Exploring an antibody Fv against ATP phosphoribosyltransferase

The target is ATP phosphoribosyltransferase from Aspergillaceae, possibly just one domain of it: MSTSSAGPERYKLIFFVPLEHVEQCKEAVFATGAGCFPGGKYTKCCFQTQGQGQFLPSGGANPAIGAVGQLERVEEMKVEVMCVGRSIMLDAVRELIKAHPYEEVAYEVYRMEEV

The starting Fv, with heavy (H:) and light (L:) chains each numbered sequentially: VH: QVQLVQSGAEVKKPGSSVKVSCKASGGNFRSSVIGWVRQAPGQGLEWVGSVYVFFDVTNYARKFQGRVTITADKSSNIAYMELTSLRFEDTAVYYCARLSLFNPIPFTSQQRRVPDVWGQGTTVTVSS VL: QSALTQPPSASGSPGQSVTISCTGTYNDVGNLAFVSWYQQHAGKVPKLMIFEVSKRLSGVPDRFSGSKSGNTASLTVSGLQAEDEADYYCSSFLASTKEKVFGGGTKLTVL

Here is the predicted structure of the unmutated complex.
Amino acid sequence: MSTSSAGPERYKLIFFVPLEHVEQCKEAVFATGAGCFPGGKYTKCCFQTQGQGQFLPSGGANPAIGAVGQLERVEEMKVEVMCVGRSIMLDAVRELIKAHPYEEVAYEVYRMEEV
Amino acid sequence: QVQLVQSGAEVKKPGSSVKVSCKASGGNFRSSVIGWVRQAPGQGLEWVGSVYVFFDVTNYARKFQGRVTITADKSSNIAYMELTSLRFEDTAVYYCARLSLFNPIPFTSQQRRVPDVWGQGTTVTVSS
Amino acid sequence: QSALTQPPSASGSPGQSVTISCTGTYNDVGNLAFVSWYQQHAGKVPKLMIFEVSKRLSGVPDRFSGSKSGNTASLTVSGLQAEDEADYYCSSFLASTKEKVFGGGTKLTVL
Repeated sequence: MSTSSAGPERYKLIFFVPLEHVEQCKEAVFATGAGCFPGGKYTKCCFQTQGQGQFLPSGGANPAIGAVGQLERVEEMKVEVMCVGRSIMLDAVRELIKAHPYEEVAYEVYRMEEV
Repeated sequence: QVQLVQSGAEVKKPGSSVKVSCKASGGNFRSSVIGWVRQAPGQGLEWVGSVYVFFDVTNYARKFQGRVTITADKSSNIAYMELTSLRFEDTAVYYCARLSLFNPIPFTSQQRRVPDVWGQGTTVTVSS
Repeated sequence: QSALTQPPSASGSPGQSVTISCTGTYNDVGNLAFVSWYQQHAGKVPKLMIFEVSKRLSGVPDRFSGSKSGNTASLTVSGLQAEDEADYYCSSFLASTKEKVFGGGTKLTVL
């Protein structure tokens, strides 16, 4: 498959954070240039959702939260931010880790198809 | 199968600096978080700080802020801890450790890394 | 001063159970949901035994168990054996300063 591209690759950064810390994390991420739409007309762009994660600790799990066989639910703010270019994406993750209240940050990065 | 091998013992004078190395083999160093823990003779374990290798993000214990620098060289798979303005009470064994998540859940902040693979320790003696 | 307080020593006879406590200070260590426990034999490097309060690392005997209640975490060693003689440290995360902390350690003696 040929993937020659004249523009920078785009990434979706998704992270999860407690509600009381979401704004400090967003500001750190935006300061890198993340959330800027191509053309520069829109900045600090994201989509955020207050949501509930769930998981079922199964056989072999030793849960710190909940018990094996009981469905668990965790409240989080989910934030989605587009990053134009790999360097902005890496800077955004770096600044998110620095700003996040905890030593371990829940995040995912997806490379966006150019359609 | 991850192994951490540290540099040899050091004897230093007060006011000088020491730089301890920690070479990783096996596993993925670039995605690692490397922490440093010290233990003075006859004393307990004390956290020094850490580095997220890929991102070069450091966190230092407040006690060492301003005197410690933790770095990582991705090309050689070596992490370093440098402690400056050495005092007699800095005499200790200095350990590096890989911090791990055991069952990561990507949608929650309710997780913590823990030191699970330790280097053999480097004895630093500060004496005049 | 220390965010985690452990008794300096504990002892038991072979076959007995011993519990080592780890108490968080009111301000800093909160719910202790992420307490881990380390064993250190004399002259050896620390070894992770338990993480996230009660989860045993692979290869750790099931006679080692962890729990918490309020601001106190506990490591219980049942069926005590001579090889369990070691120093035991609890550890947690201090969110106010974003640093790991260790308790002062408990020397476990097998009588």

All structures and binding outcomes here are computed predictions, not measurements.

Q: The first step combines H:Y52L in CDR-H2 with H:P106A and H:R113Y in CDR-H3. H:Y52 packs against target I97, H:P106 has no steady contact, and H:R113 makes a backbone hydrogen bond with target E103 and a salt bridge to E104. Is the variant predicted to be less sticky?

A: Yes, less sticky. The leucine still meets I97 and the alanine only grazes the target. The tyrosine rests on E104 without either of arginine's bonds, and H:S109 loses its hydrogen bonds to target E76. Losing the charge pair is a plausible cause, though the substitutions cannot be separated. The starting design remains the running best.

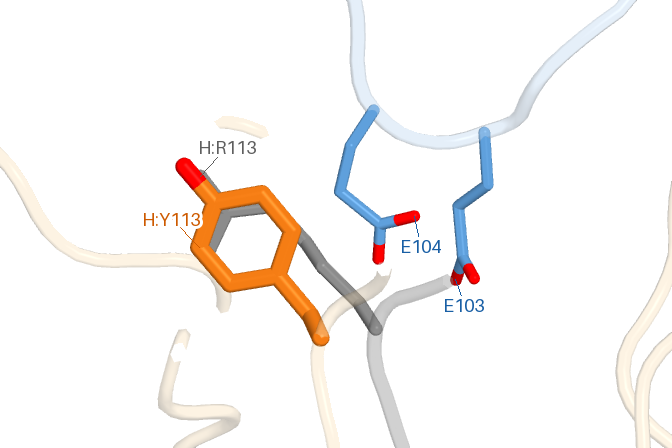
H:R113Y beside target E103 and E104, with the old side chain gray, the new one orange and target residues blue. Only one of the repeated predictions is pictured each time, with dashes for its possible hydrogen bonds; the text counts only contacts that most of the models share.

Q: H:V57 lies against target R94, I97 and K98, H:L101 lies against E104, and H:Q110 brushes I65, V74, E76 and Y102. Do H:V57E, H:L101V and H:Q110E together reduce the modelled hold?

A: Yes, greatly, and they are dropped. No reliable pose emerges, so the new contacts are unknown. Glutamate may be unwelcome against hydrophobic I97 or near acidic E76, but no one substitution can be blamed.

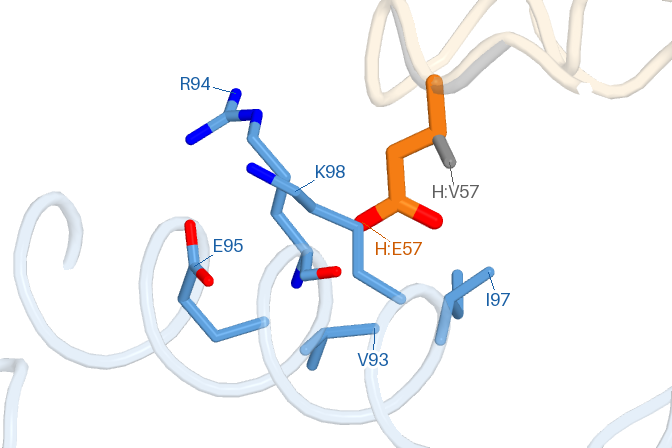
H:V57E laid onto the earlier design's pose, with target V93, R94, E95, I97 and K98.

Q: Consider H:Y52R, H:Q110K and L:T97Y. H:Y52 packs on target I97, H:Q110 makes only glancing contacts, and L:T97 in CDR-L3 has no stable partner. Is predicted binding better or worse than the running best?

A: Better, and all three carry forward. H:R52 keeps the I97 contact while adding a hydrogen bond to the E103 backbone and a salt bridge to E104. H:K110 grazes I65, and L:Y97 finds no steady contact. Arginine's long, charged side chain likely suits this border between hydrophobic and acidic residues, although it is not tested alone.

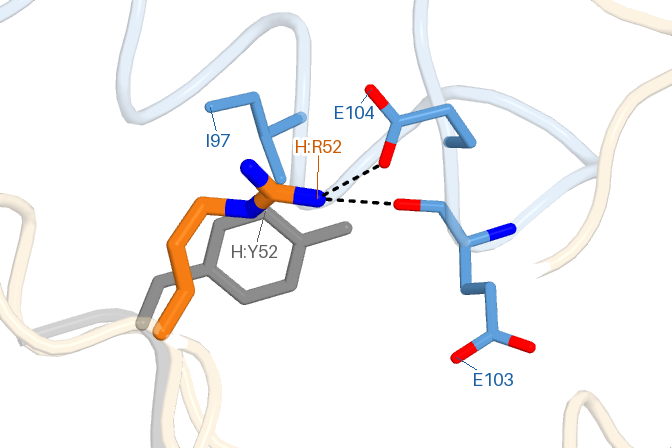
H:Y52R with target I97, E103 and E104.

Q: L:F34 in CDR-L1 has no steady target contact. Does L:F34Y make the modelled binder less sticky?

A: No, about equally sticky, so phenylalanine stays. Tyrosine also lacks a steady contact, suggesting that its hydroxyl has little to offer here.

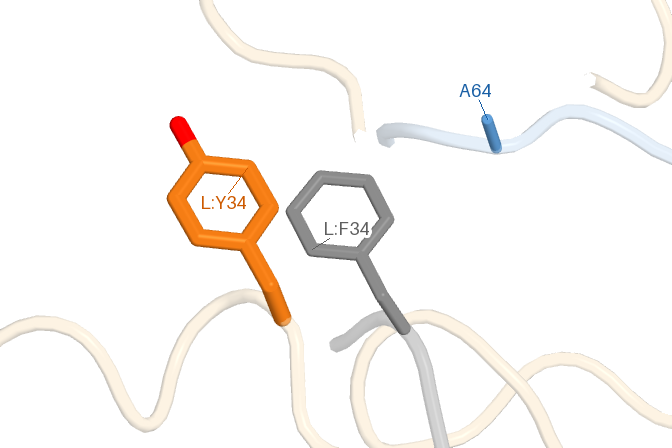
L:F34Y near target A64.

Q: L:K98 in CDR-L3 hydrogen-bonds to the backbone of target I97, K98 and H100. Does L:K98Y loosen the predicted hold?

A: Yes, it loosens, and lysine stays. Tyrosine merely skims the area, making none of those bonds. Lysine's ammonium group probably suits the backbone carbonyls exposed where the target helix ends.

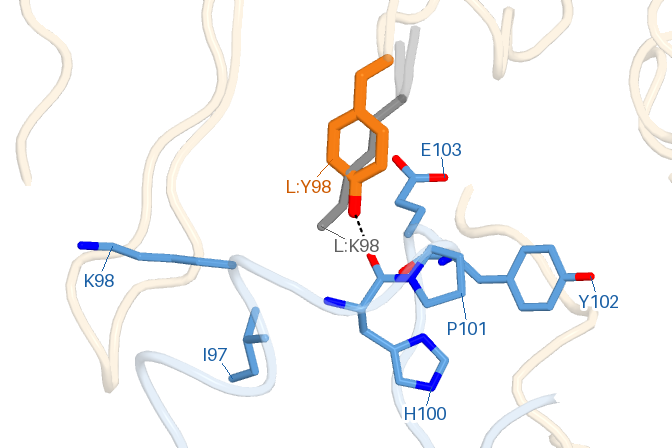
L:K98Y with target I97, K98 and H100 through E103.

Q: H:R52 spans target I97, E103 and E104. Does H:R52K leave computed binding better or worse?

A: Neither; it looks about equal, and arginine is retained. Lysine reproduces the packing, hydrogen bond and salt bridge, so reach and positive charge appear to be what matter.

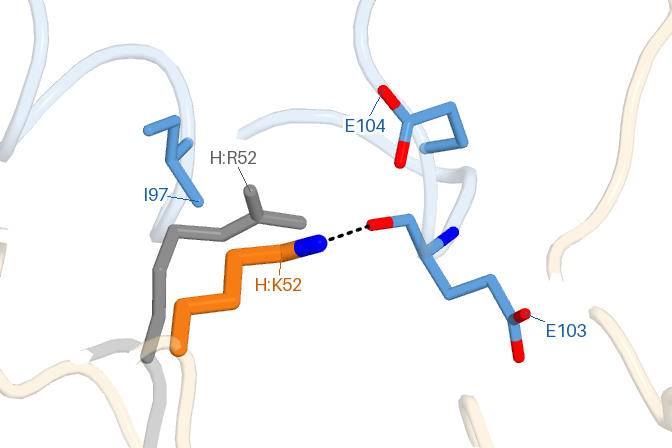
H:R52K with target I97, E103 and E104.

Q: H:K110 only brushes target I65. Is H:K110T predicted to reduce stickiness?

A: No, it is much the same, and lysine remains. Threonine has no steady contact, which suggests that the earlier three-substitution gain does not depend on this lysine.

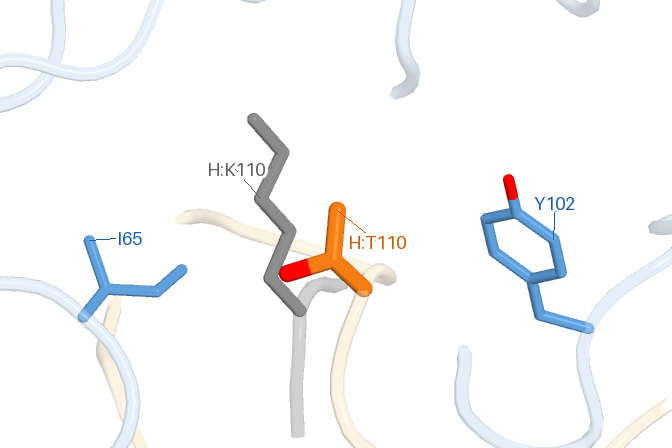
H:K110T near target I65 and Y102.

Q: This step joins H:F55L, L:A33L and L:K55R. H:F55 covers target V93, R94 and I97 and makes a backbone hydrogen bond with R94. L:A33 has no steady contact, while L:K55 in CDR-L2 packs on target N62 and P63 and bonds to the N62 backbone. Does the modelled hold weaken?

A: No, it is roughly unaffected, and none is kept. H:L55 loses only the I97 contact, L:L33 grazes A64, and L:R55 keeps only its packing on N62. Meanwhile H:I105 gains contact with I65 and H:S109 gains hydrogen bonds, so gains and losses may cancel.

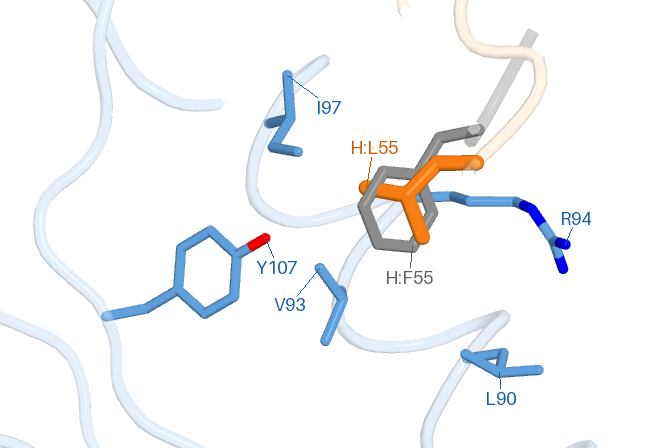
H:F55L with target L90, V93, R94, I97 and Y107.

Q: Return to L:K55, which meets target N62 and P63. Is L:K55N alone predicted to bind better or worse?

A: Better, and it joins the running best. Asparagine keeps the bond to the N62 backbone but sheds the packing. In CDR-H3, H:I105 now meets I65, and H:S109 bonds to the backbone of E104 and A106. A shorter polar residue may let the Fv settle more comfortably, though similar gains appeared in the previous step without a net benefit.

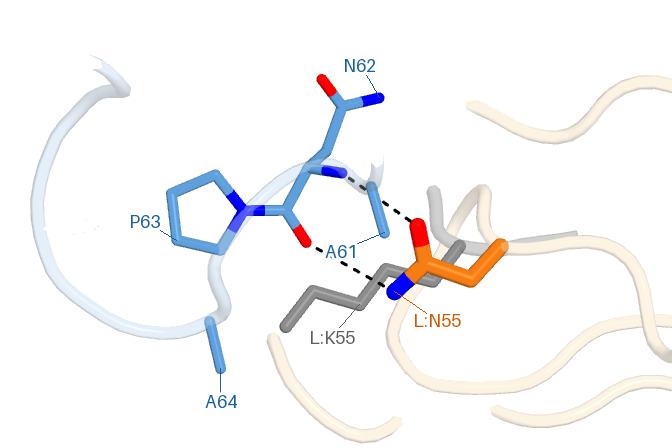
L:K55N with target A61, N62, P63 and A64.

Q: H:L101 in CDR-H3 rests against target E104. Does H:L101Y lower predicted stickiness?

A: Yes, so leucine stays. Tyrosine still packs on E104, while H:K110 trades Y102 for I65. The ring may crowd the loop, but the contacts give no clear explanation.

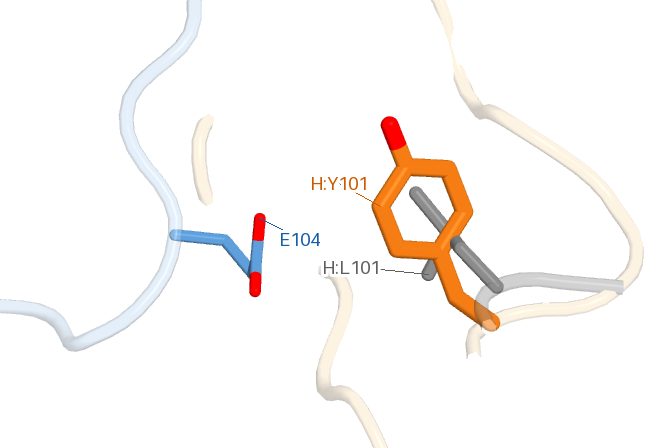
H:L101Y beside target E104.

Q: Take H:F55V, L:F93K and L:K98Q together. H:F55 covers the target helix, L:F93 packs on target E103, and L:K98 bonds to the backbone at the helix end and touches P101. Is the computed hold reduced?

A: Yes, sharply, and the set is discarded. H:V55 keeps its backbone bond but loses its packing, and H:R52 loses contact with I97. L:K93 meets E103 without a salt bridge, while L:Q98 shifts its bonds to the backbone of P101 and E103. Giving up both the helix packing and the lysine anchor probably contributes, in unknown proportions.

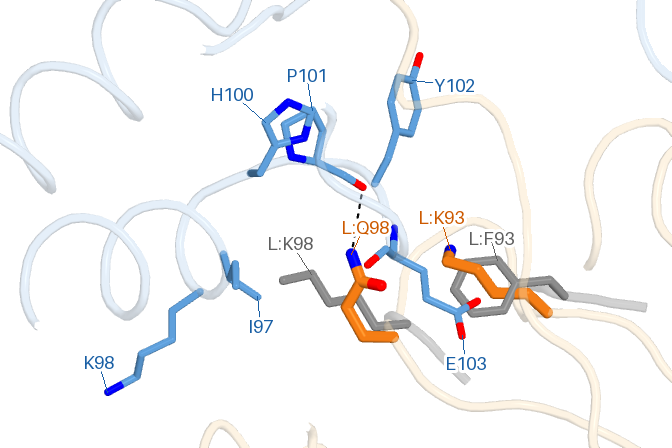
L:K98Q and L:F93K with target I97, K98 and H100 through E103.

Q: L:S54 in CDR-L2 hydrogen-bonds to target N62. Does L:S54N make modelled binding better or worse?

A: Neither, and serine stays. Asparagine keeps the bond and adds some packing on N62, so either small polar side chain seems adequate.

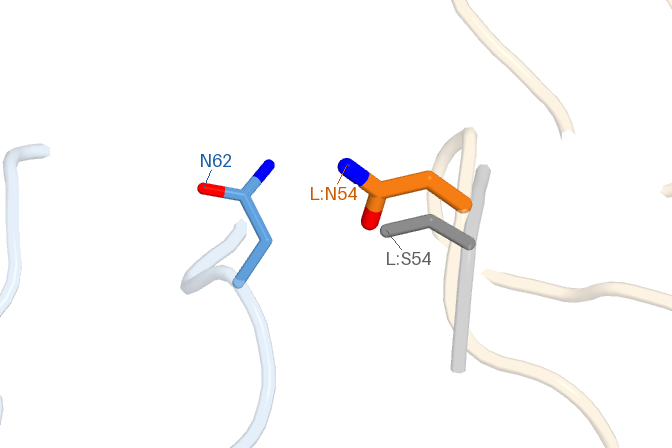
L:S54N beside target N62.

Q: L:F93 in CDR-L3 lies against target E103. Is L:F93L expected to be less sticky?

A: No, about equally sticky, and it is not adopted. Leucine hardly reaches E103, implying that the ring's contact contributes little.

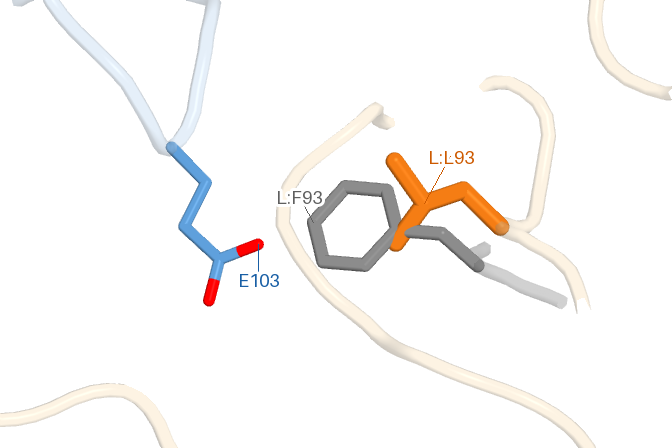
L:F93L beside target E103.

Q: In the running best, L:F34 now packs on target A64. Does L:F34R reduce the predicted hold?

A: Yes, and phenylalanine stays. Arginine meets I65 instead, and L:S54 loses its bond to N62. Since tyrosine was tolerated, this nonpolar spot seems to prefer a ring to a charge.

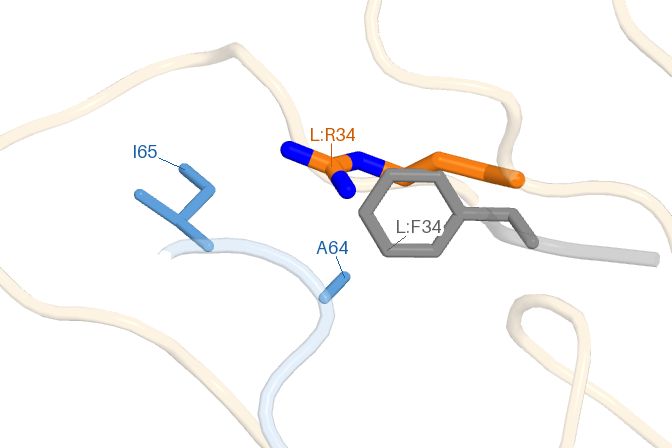
L:F34R with target A64 and I65.

Q: L:A95 in CDR-L3 has no lasting target contact. Is computed binding better or worse with L:A95V?

A: About equal, so alanine remains. Valine reaches target Y102, as does H:R112, but these added contacts apparently count for little.

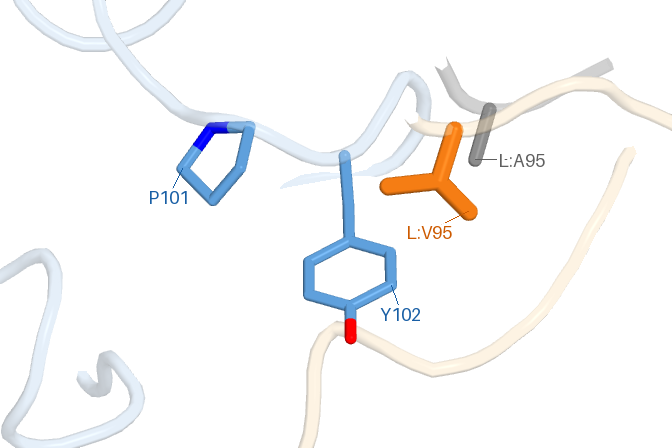
L:A95V near target P101 and Y102.

Q: H:I105 in CDR-H3 packs against target F55 and I65. Does H:I105P make the modelled binder less sticky?

A: Yes, and isoleucine stays. Proline keeps F55 but loses I65. H:F107 loses contact with target G53, and H:S109 swaps its bonds to the E104 and A106 backbone for bonds to E76. Proline's shorter reach and constrained backbone probably reposition the loop.

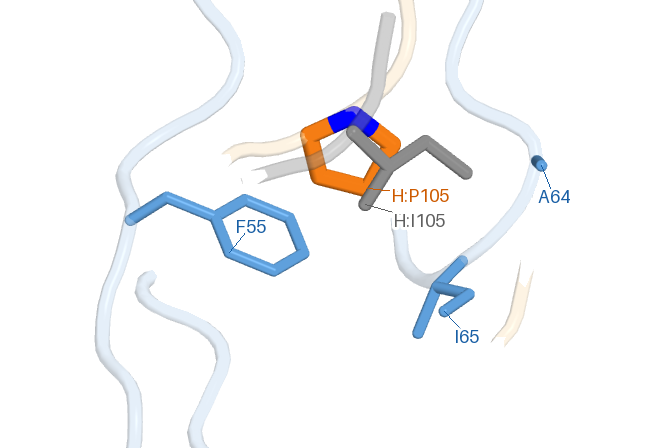
H:I105P with target F55, A64 and I65.

Q: H:R112 in CDR-H3 only grazes target Y102. Does H:R112Y weaken the predicted hold?

A: No, the hold becomes firmer, and tyrosine is kept. It packs against Y102, although H:T108 loses its hydrogen bond to E76. A broad ring likely fits this aromatic neighbor better than flexible arginine does.

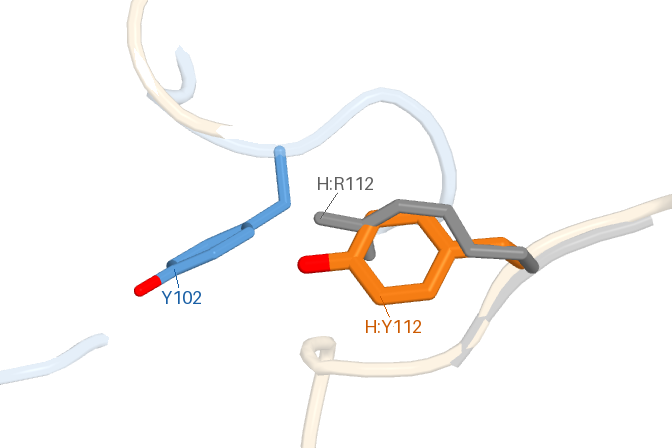
H:R112Y beside target Y102.

The best design overall carries H:Y52R, H:Q110K, H:R112Y, L:K55N and L:T97Y, and is predicted to bind far better than the start: VH: QVQLVQSGAEVKKPGSSVKVSCKASGGNFRSSVIGWVRQAPGQGLEWVGSVRVFFDVTNYARKFQGRVTITADKSSNIAYMELTSLRFEDTAVYYCARLSLFNPIPFTSKQYRVPDVWGQGTTVTVSS VL: QSALTQPPSASGSPGQSVTISCTGTYNDVGNLAFVSWYQQHAGKVPKLMIFEVSNRLSGVPDRFSGSKSGNTASLTVSGLQAEDEADYYCSSFLASYKEKVFGGGTKLTVL

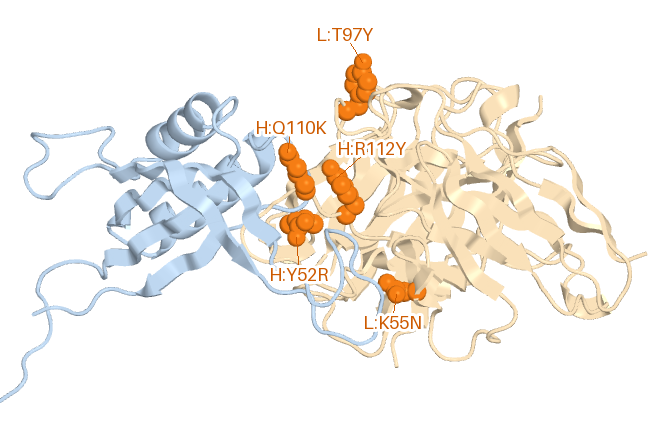
The whole final complex, with the target pale blue, the binder pale orange and side chains that differ from the start as orange spheres.

What does this target want? Around its acidic E103 and E104, the predictions favor positive partners: arginine or lysine at H:52, with the salt bridges from H:R113 and L:K100 preserved. They favor lysine at L:98 for the backbone at the helix end, and tyrosine at H:112 against target Y102.

Hydrophobic side chains carry much of the remaining modelled interface. H:F54, H:F55 and H:V57 cover the target helix from L90 to K98, H:I105 meets target F55 and I65, H:F107 meets F16, and L:F34 meets A64. Small polar residues suit L:54 and L:55 beside target N62, and H:S109 supplies hydrogen bonds along the target's H100 to A106 loop.

The predictions disfavor tyrosine at L:98 or H:101, arginine at L:34 and proline at H:105. Glutamate at H:57 or H:110, valine at H:55 and tyrosine at H:113 also call for caution, though each fares poorly only as part of a combination.